# Substitutions in a minibinder against a Lactobacillus ADP-ribosyltransferase domain

The target is an ADP-ribosyltransferase domain-containing protein from Lactobacillus. The site spans helices, strands and loops, and mixes aromatic and charged side chains.

Target sequence: MAISKYTSSDSYKINAALRHGEELDDDMKNLQYYLDSALTKLPKYDGDKPLQRDYFFTPDGAMEFMQQFTDGDEFMDKAYISSSKGHYGEGTEQVHVTIVKSETGRDISKYNSDEKEVLFARNTKFRVSNIKLGDDDIWYMDWSEIVE

Starting minibinder, 93 residues: MGYEDLTPEEQALFERIERRHPGFTPINQEQLAVLIALLREDGDPTADEAYEALNENMFDYAMSRPPRSAAEQRAQLRYAREQAVARYRRRRQ

Predicted structure:
Amino acid sequence: MAISKYTSSDSYKINAALRHGEELDDDMKNLQYYLDSALTKLPKYDGDKPLQRDYFFTPDGAMEFMQQFTDGDEFMDKAYISSSKGHYGEGTEQVHVTIVKSETGRDISKYNSDEKEVLFARNTKFRVSNIKLGDDDIWYMDWSEIVE
Amino acid sequence: MGYEDLTPEEQALFERIERRHPGFTPINQEQLAVLIALLREDGDPTADEAYEALNENMFDYAMSRPPRSAAEQRAQLRYAREQAVARYRRRRQ
């Protein structure tokens, strides 16, 4: 099952390949095809709580990641983005993203053990706002999904 | 796992990386898994080669899905080790 396959080590493989523009092998092409199909059939997240995405980088990785964002600008992630209905980094993350508006995020909580995951399909666009480095040395920013 | 639980070889590599890259501390399971894999592959990788392999691997890992179970974590750590070794080998060629 594609969602179960994505929630294994295959998320690393497929997301790295998509982000780097690499050709997918046949197994990853099948995963992409069936995962994209499954995501169109699952319910959209329609809850009132913002979604959370924490990133656990090296210091150099965090700086590299944050360099791509400018407050008020748009960006698109070529890979799938996993998010959570609840908090989970608890101060150990280097970047804390709040997704304040989800238009197309799909609730996949039935398919994983934490029961909180919302997954965004590849090529989802967001507008970035409220970029700041907190007193706790954690980068914060808000993402608001853009649908064209 | 803390610093005192590392082997002398792991401690030595960690200290060399810290001296070359101040502010970096590989204290989580993913970072330690990568360091162990590099030591097993080369026995004595340079601090810069190890750091580059670790940094690239951790960037891609951070952009993946955080694990939700022990079984998922073990699978991700195994893959992280494999990728770190592959990246290290490519850098040496």

All structures and outcomes here come from structure prediction, with no binding measured. Each step is compared with the parent, the best design so far. Substituted residues are always the binder's.

## Binder helices 3 and 4

The first step puts tyrosine in place of Phe59 and glycine in place of Ala62. Phe59 packs against target Phe57, Gly61, Glu64 and Phe65, while Ala62 touches target Phe57 and makes a backbone hydrogen bond to target Arg53. Predicted affinity decreases sharply. The complex cannot be placed reliably; either a buried hydroxyl or a glycine-loosened helix could be responsible.

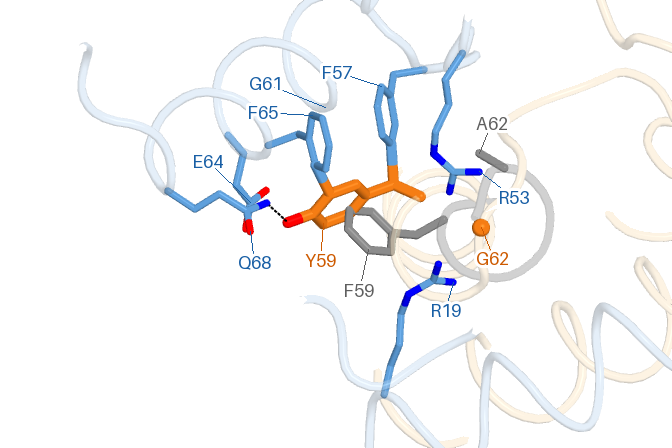
Tyrosine in place of Phe59 and glycine in place of Ala62 (old side chains gray, new orange), near target Arg53, Phe57 and Phe65 (blue). In every panel, a dashed line is a polar contact in that particular model; the text follows the consensus of the predictions, so the two can differ.

Next come alanine in place of Met58, which rests on target Thr58, and glutamine in place of Tyr79, which lies against target Tyr12 and Lys13. The variant is a poorer predicted binder. Its pose is uncertain, but both substitutions remove nonpolar surface that may be useful.

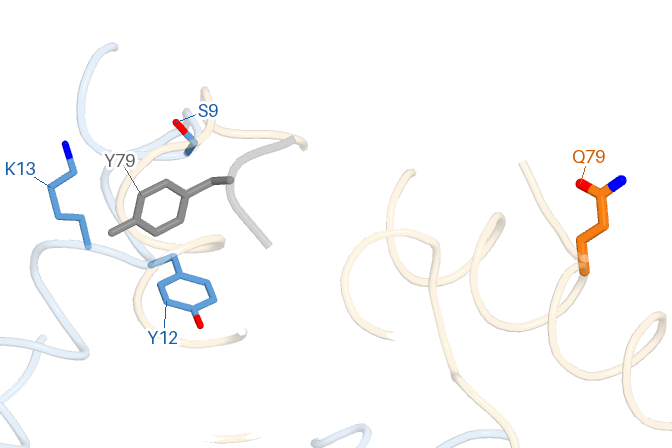
Glutamine in place of Tyr79, laid onto the parent's pose, near target Tyr12 and Lys13.

With leucine in place of Glu72, which only grazes target Thr7 and Ser8, computed binding goes down. No dependable pose emerges, and the faint original contacts do not explain the loss.

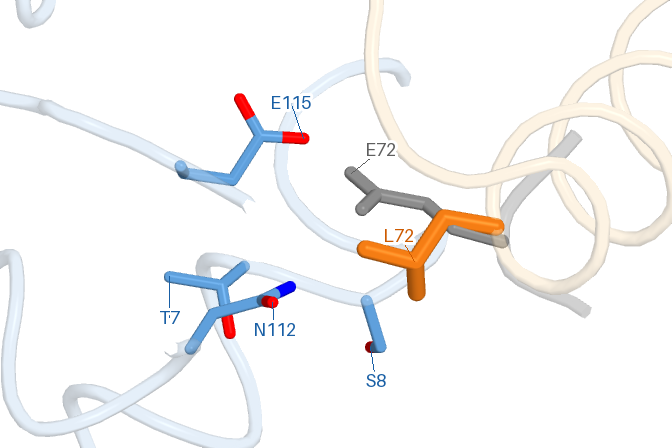
Leucine in place of Glu72, near target Thr7 and Ser8.

Asparagine in place of Tyr61 is paired with valine in place of Met63. Tyr61 touches target Tyr12, and Met63 reaches among target Arg19, Tyr55, Phe57 and Phe65. This design is far inferior by the score, and its placement is unresolved. Valine may be too short for the aromatic cluster, though losing the tyrosine ring could also matter.

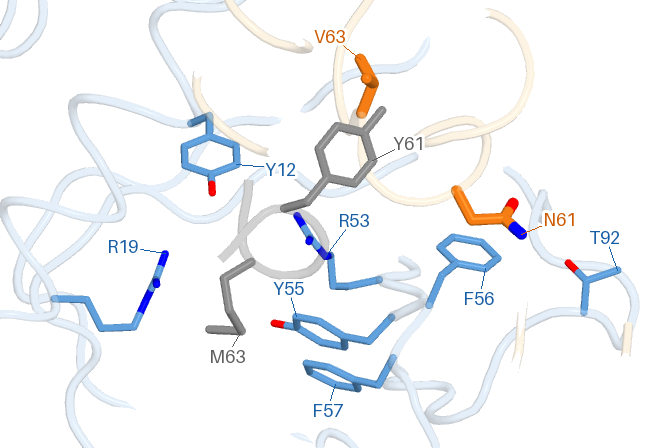
Asparagine in place of Tyr61 and valine in place of Met63, laid onto the parent's pose, near target Tyr12, Tyr55 and Phe57.

Arginine in place of Phe59 tests the ring beside target Phe57 and Phe65 on its own. Predicted affinity is essentially unchanged, and the parent stays. The arginine forms a salt bridge with target Glu64, while hydrogen bonds rearrange elsewhere. Charge pairing may offset the lost aromatic packing.

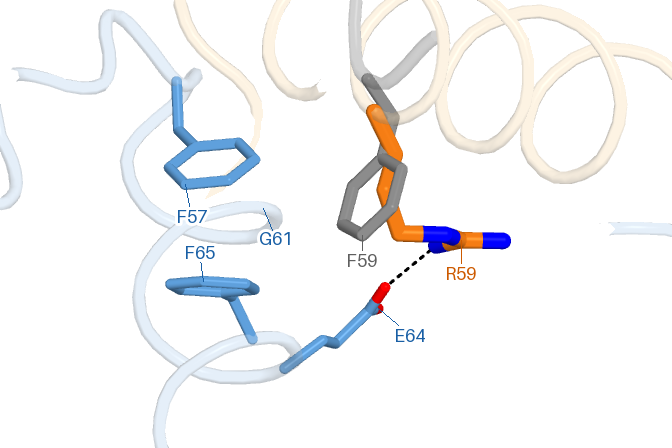
Arginine in place of Phe59, near target Phe57, Glu64 and Phe65.

The next step introduces histidine in place of Ala80, which has no consistent target contact. Computed binding goes up, and this design becomes the parent. His80 and binder Gln76 now pack against target Tyr12, and binder Arg87 engages target His20 and Glu22. Hydrogen bonds from binder Asn55 and Asn57 disappear, but closer engagement of helix 4 probably outweighs them.

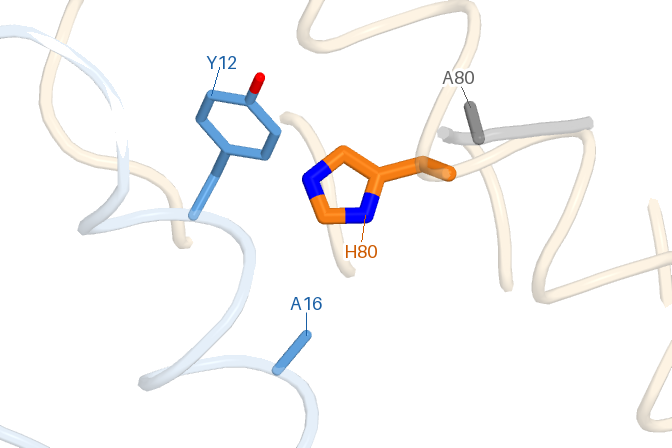
Histidine in place of Ala80, with the old binder laid onto the new pose, near target Tyr12 and Ala16.

## The surface around target Thr58 and Asp60

Leucine in place of Phe24 alters a loop residue whose backbone hydrogen bonds to target Asp60. Predicted affinity increases greatly, and the substitution is kept. Leu24 merely brushes target Pro59, but binder His21 gains a hydrogen bond to target Asp60, binder Tyr51 packs against that aspartate, and binder Asn28 meets target Thr58. The benefit seems indirect, with the smaller side chain letting its neighbors settle.

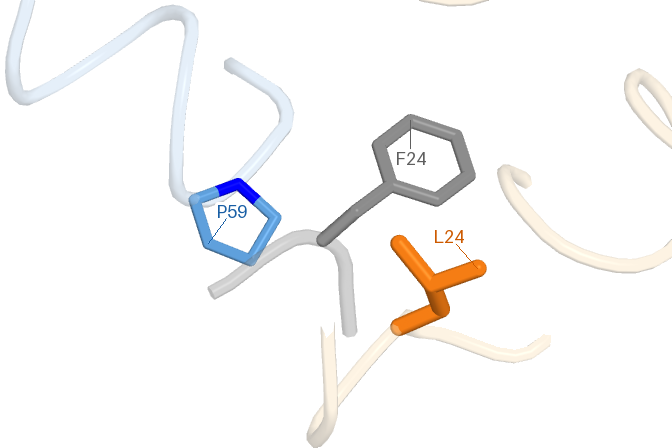
Leucine in place of Phe24, with the old binder laid onto the new pose, near target Pro59.

Histidine in place of Tyr51, which leans on target Asp60, comes with tryptophan in place of Ala62, which contacts target Arg53 and Phe57. The result is a much poorer predicted binder, with no trustworthy pose. A bulky indole may not fit where a methyl group sat, although neither substitution is isolated.

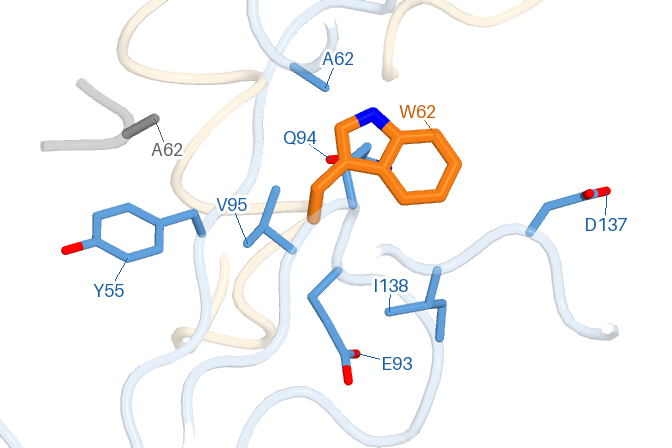
Tryptophan in place of binder Ala62, laid onto the parent's pose, near target Tyr55, Gln94 and Val95.

In the parent, Asn55 hydrogen bonds to target Thr58 and Glu64. With histidine in place of Asn55, the design is inferior by the score. Only the bond to Glu64 survives, suggesting that the compact amide fits between these partners better than a ring.

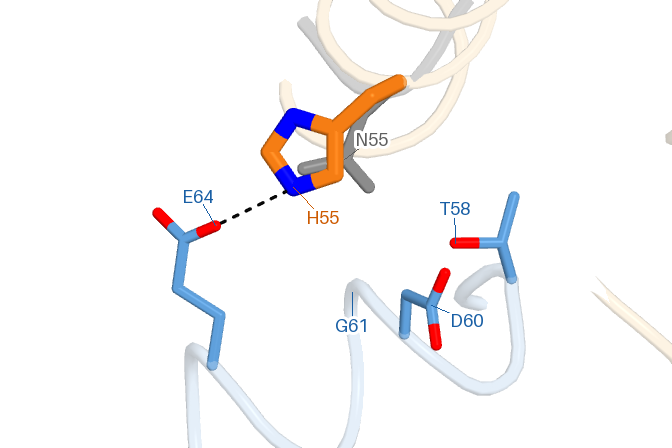
Histidine in place of Asn55, near target Thr58 and Glu64.

Another step combines threonine in place of Leu38, which makes no lasting target contact, with asparagine in place of Tyr51, which packs against target Asp60. This is a better predicted binder, and both substitutions carry forward. Thr38 stays out of contact, and Asn51 only skims the aspartate. Binder Arg65 gains packing with target Tyr6, while binder Arg68 loses packing with target Asp114. These shifts neither clearly explain the gain nor show which substitution supplies it.

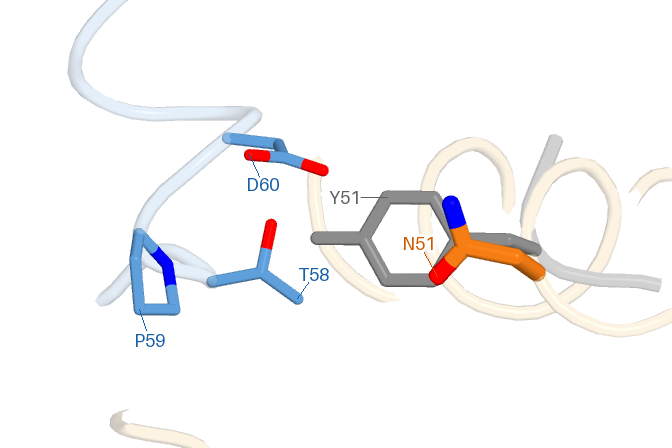
Asparagine in place of Tyr51, near target Thr58, Pro59 and Asp60.

Leucine in place of Pro22 changes a loop residue that scarcely reaches target Pro59. Computed binding goes down steeply, and the pose becomes uncertain. Contacts offer no explanation; proline's rigidity may shape the loop carrying binder His21.

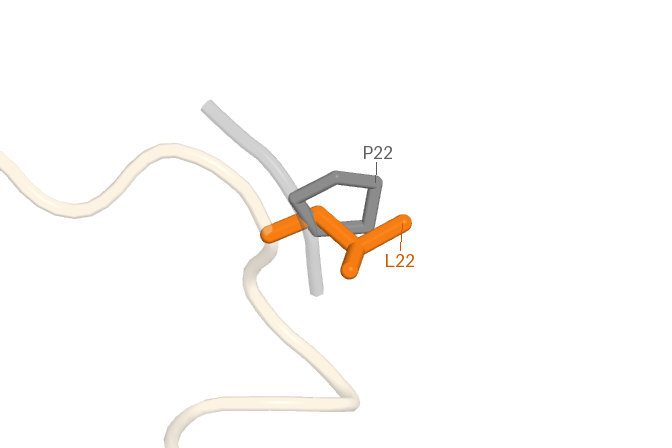
Leucine in place of Pro22, with no target residue close enough to be drawn.

## The binder loop facing target Glu117

Binder Arg65 packs against target Tyr6, Thr7, Ser11 and Ser82, hydrogen bonds to the Thr7 backbone, and forms a salt bridge with target Glu117. With tyrosine in place of Arg65, predicted affinity decreases markedly. The pose shifts, the tyrosine only grazes target Arg53 and Tyr88, and binder Pro66 leaves target Arg53. A neutral ring apparently cannot stand in for the long, charged side chain.

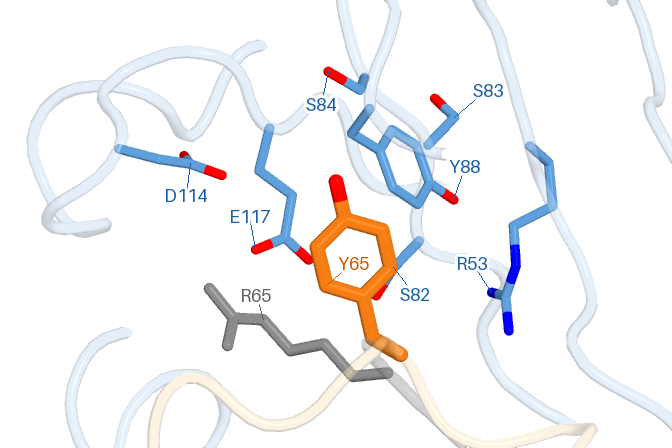
Tyrosine in place of Arg65, near target Arg53, Tyr88 and Glu117.

Threonine in place of Arg65 brings a small polar group to the same contacts. The variant is far inferior by the score and has no reliable placement. Together, these steps suggest that the site needs arginine's reach and charge.

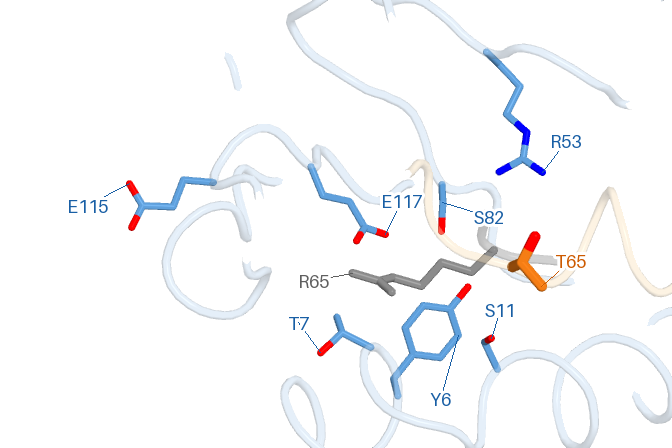
Threonine in place of Arg65, near target Tyr6, Thr7 and Glu117.

## Contacts around target His20, Phe57 and Thr58

Histidine in place of Asn28, which touches target Thr58, accompanies alanine in place of Arg87, which hydrogen bonds to target His20 and pairs with target Glu22. Computed binding goes down substantially. His28 still touches Thr58, but Ala87 makes no sustained contact. Binder Leu54 also leaves Thr58, and binder Asp60 trades packing on target His20 for a salt bridge with target Arg19. Losing the arginine is a plausible but unproven cause.

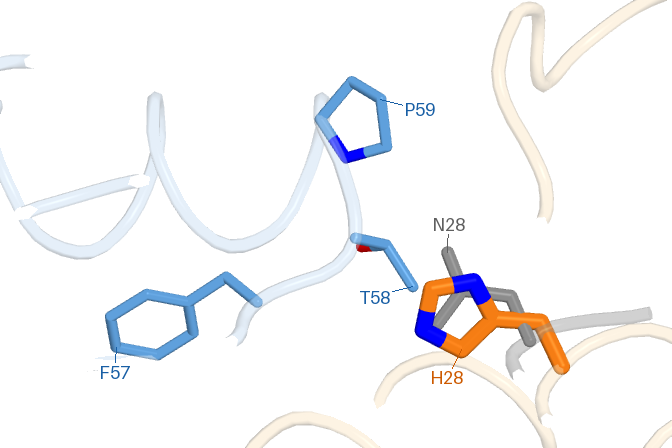
Histidine in place of Asn28, near target Phe57, Thr58 and Pro59.

Valine in place of Phe59, the ring against target Phe57, Gly61, Glu64 and Phe65, is tried with aspartate in place of Glu72, which lightly touches target Ser8. The pair gives a far poorer predicted binder. Asp72 remains peripheral, Val59 keeps only Phe57, and binder Met63 loses its contact with that ring. Valine may offer neither phenylalanine's bulk nor arginine's compensating salt bridge, though the aspartate could contribute.

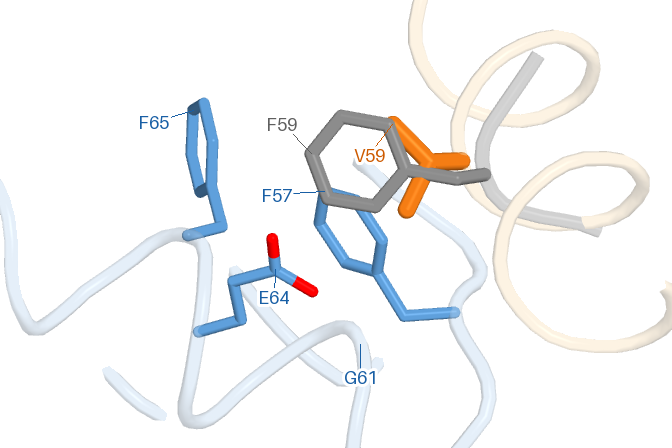
Valine in place of Phe59, near target Phe57, Glu64 and Phe65.

With asparagine in place of Leu54, which packs against target Thr58, predicted affinity decreases by a wide margin. Asn54 has no stable target contact, and new bonds from binder Met63 and Arg90 do not compensate. Leucine probably provides nonpolar cover for the threonine and may also support the binder's fold.

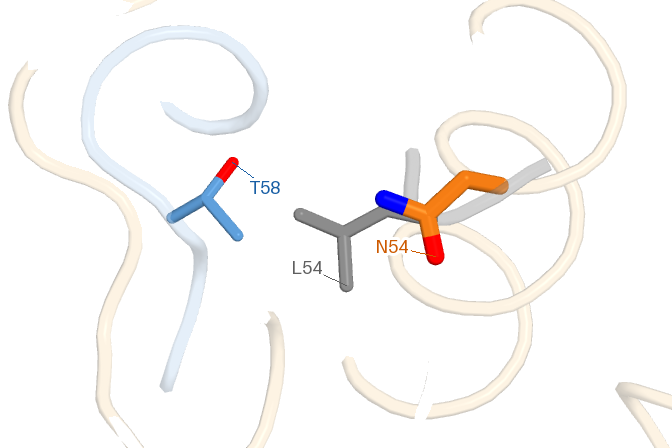
Asparagine in place of Leu54, near target Thr58.

## The final design and what the target favors

The best design carries leucine in place of Phe24, threonine in place of Leu38, asparagine in place of Tyr51 and histidine in place of Ala80. It is a far better predicted binder than the start, with a confidently modelled interface.

Final sequence: MGYEDLTPEEQALFERIERRHPGLTPINQEQLAVLIATLREDGDPTADEANEALNENMFDYAMSRPPRSAAEQRAQLRYHREQAVARYRRRRQ

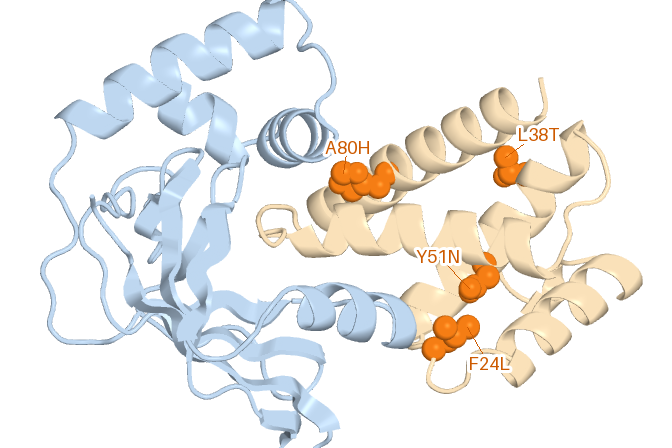
The final complex, with the target pale blue, the binder pale orange and side chains that differ from the start as orange spheres.

The predictions favor large nonpolar side chains, binder Phe59 and Met63, against target Phe57 and Phe65, with a small alanine at binder position 62. Arginine is tolerated at 59, where it can pair with target Glu64. Binder Arg65 is strongly favored toward target Glu117, and binder Arg87 appears useful at target His20 and Glu22.

Around target Thr58, the predictions prefer binder Leu54 and the hydrogen-bonding amide of Asn55. Target Tyr12 suits the rings of binder Tyr79 and His80, while binder Pro22 and Leu24 seem to position His21 for target Asp60.

The predictions argue against neutral replacements for binder Arg65, a polar residue at 54, histidine at 55, and leucine at 22 or 72. Short side chains at 59 or 63, and glycine or tryptophan at 62, also look unfavorable, although that evidence comes only from paired substitutions.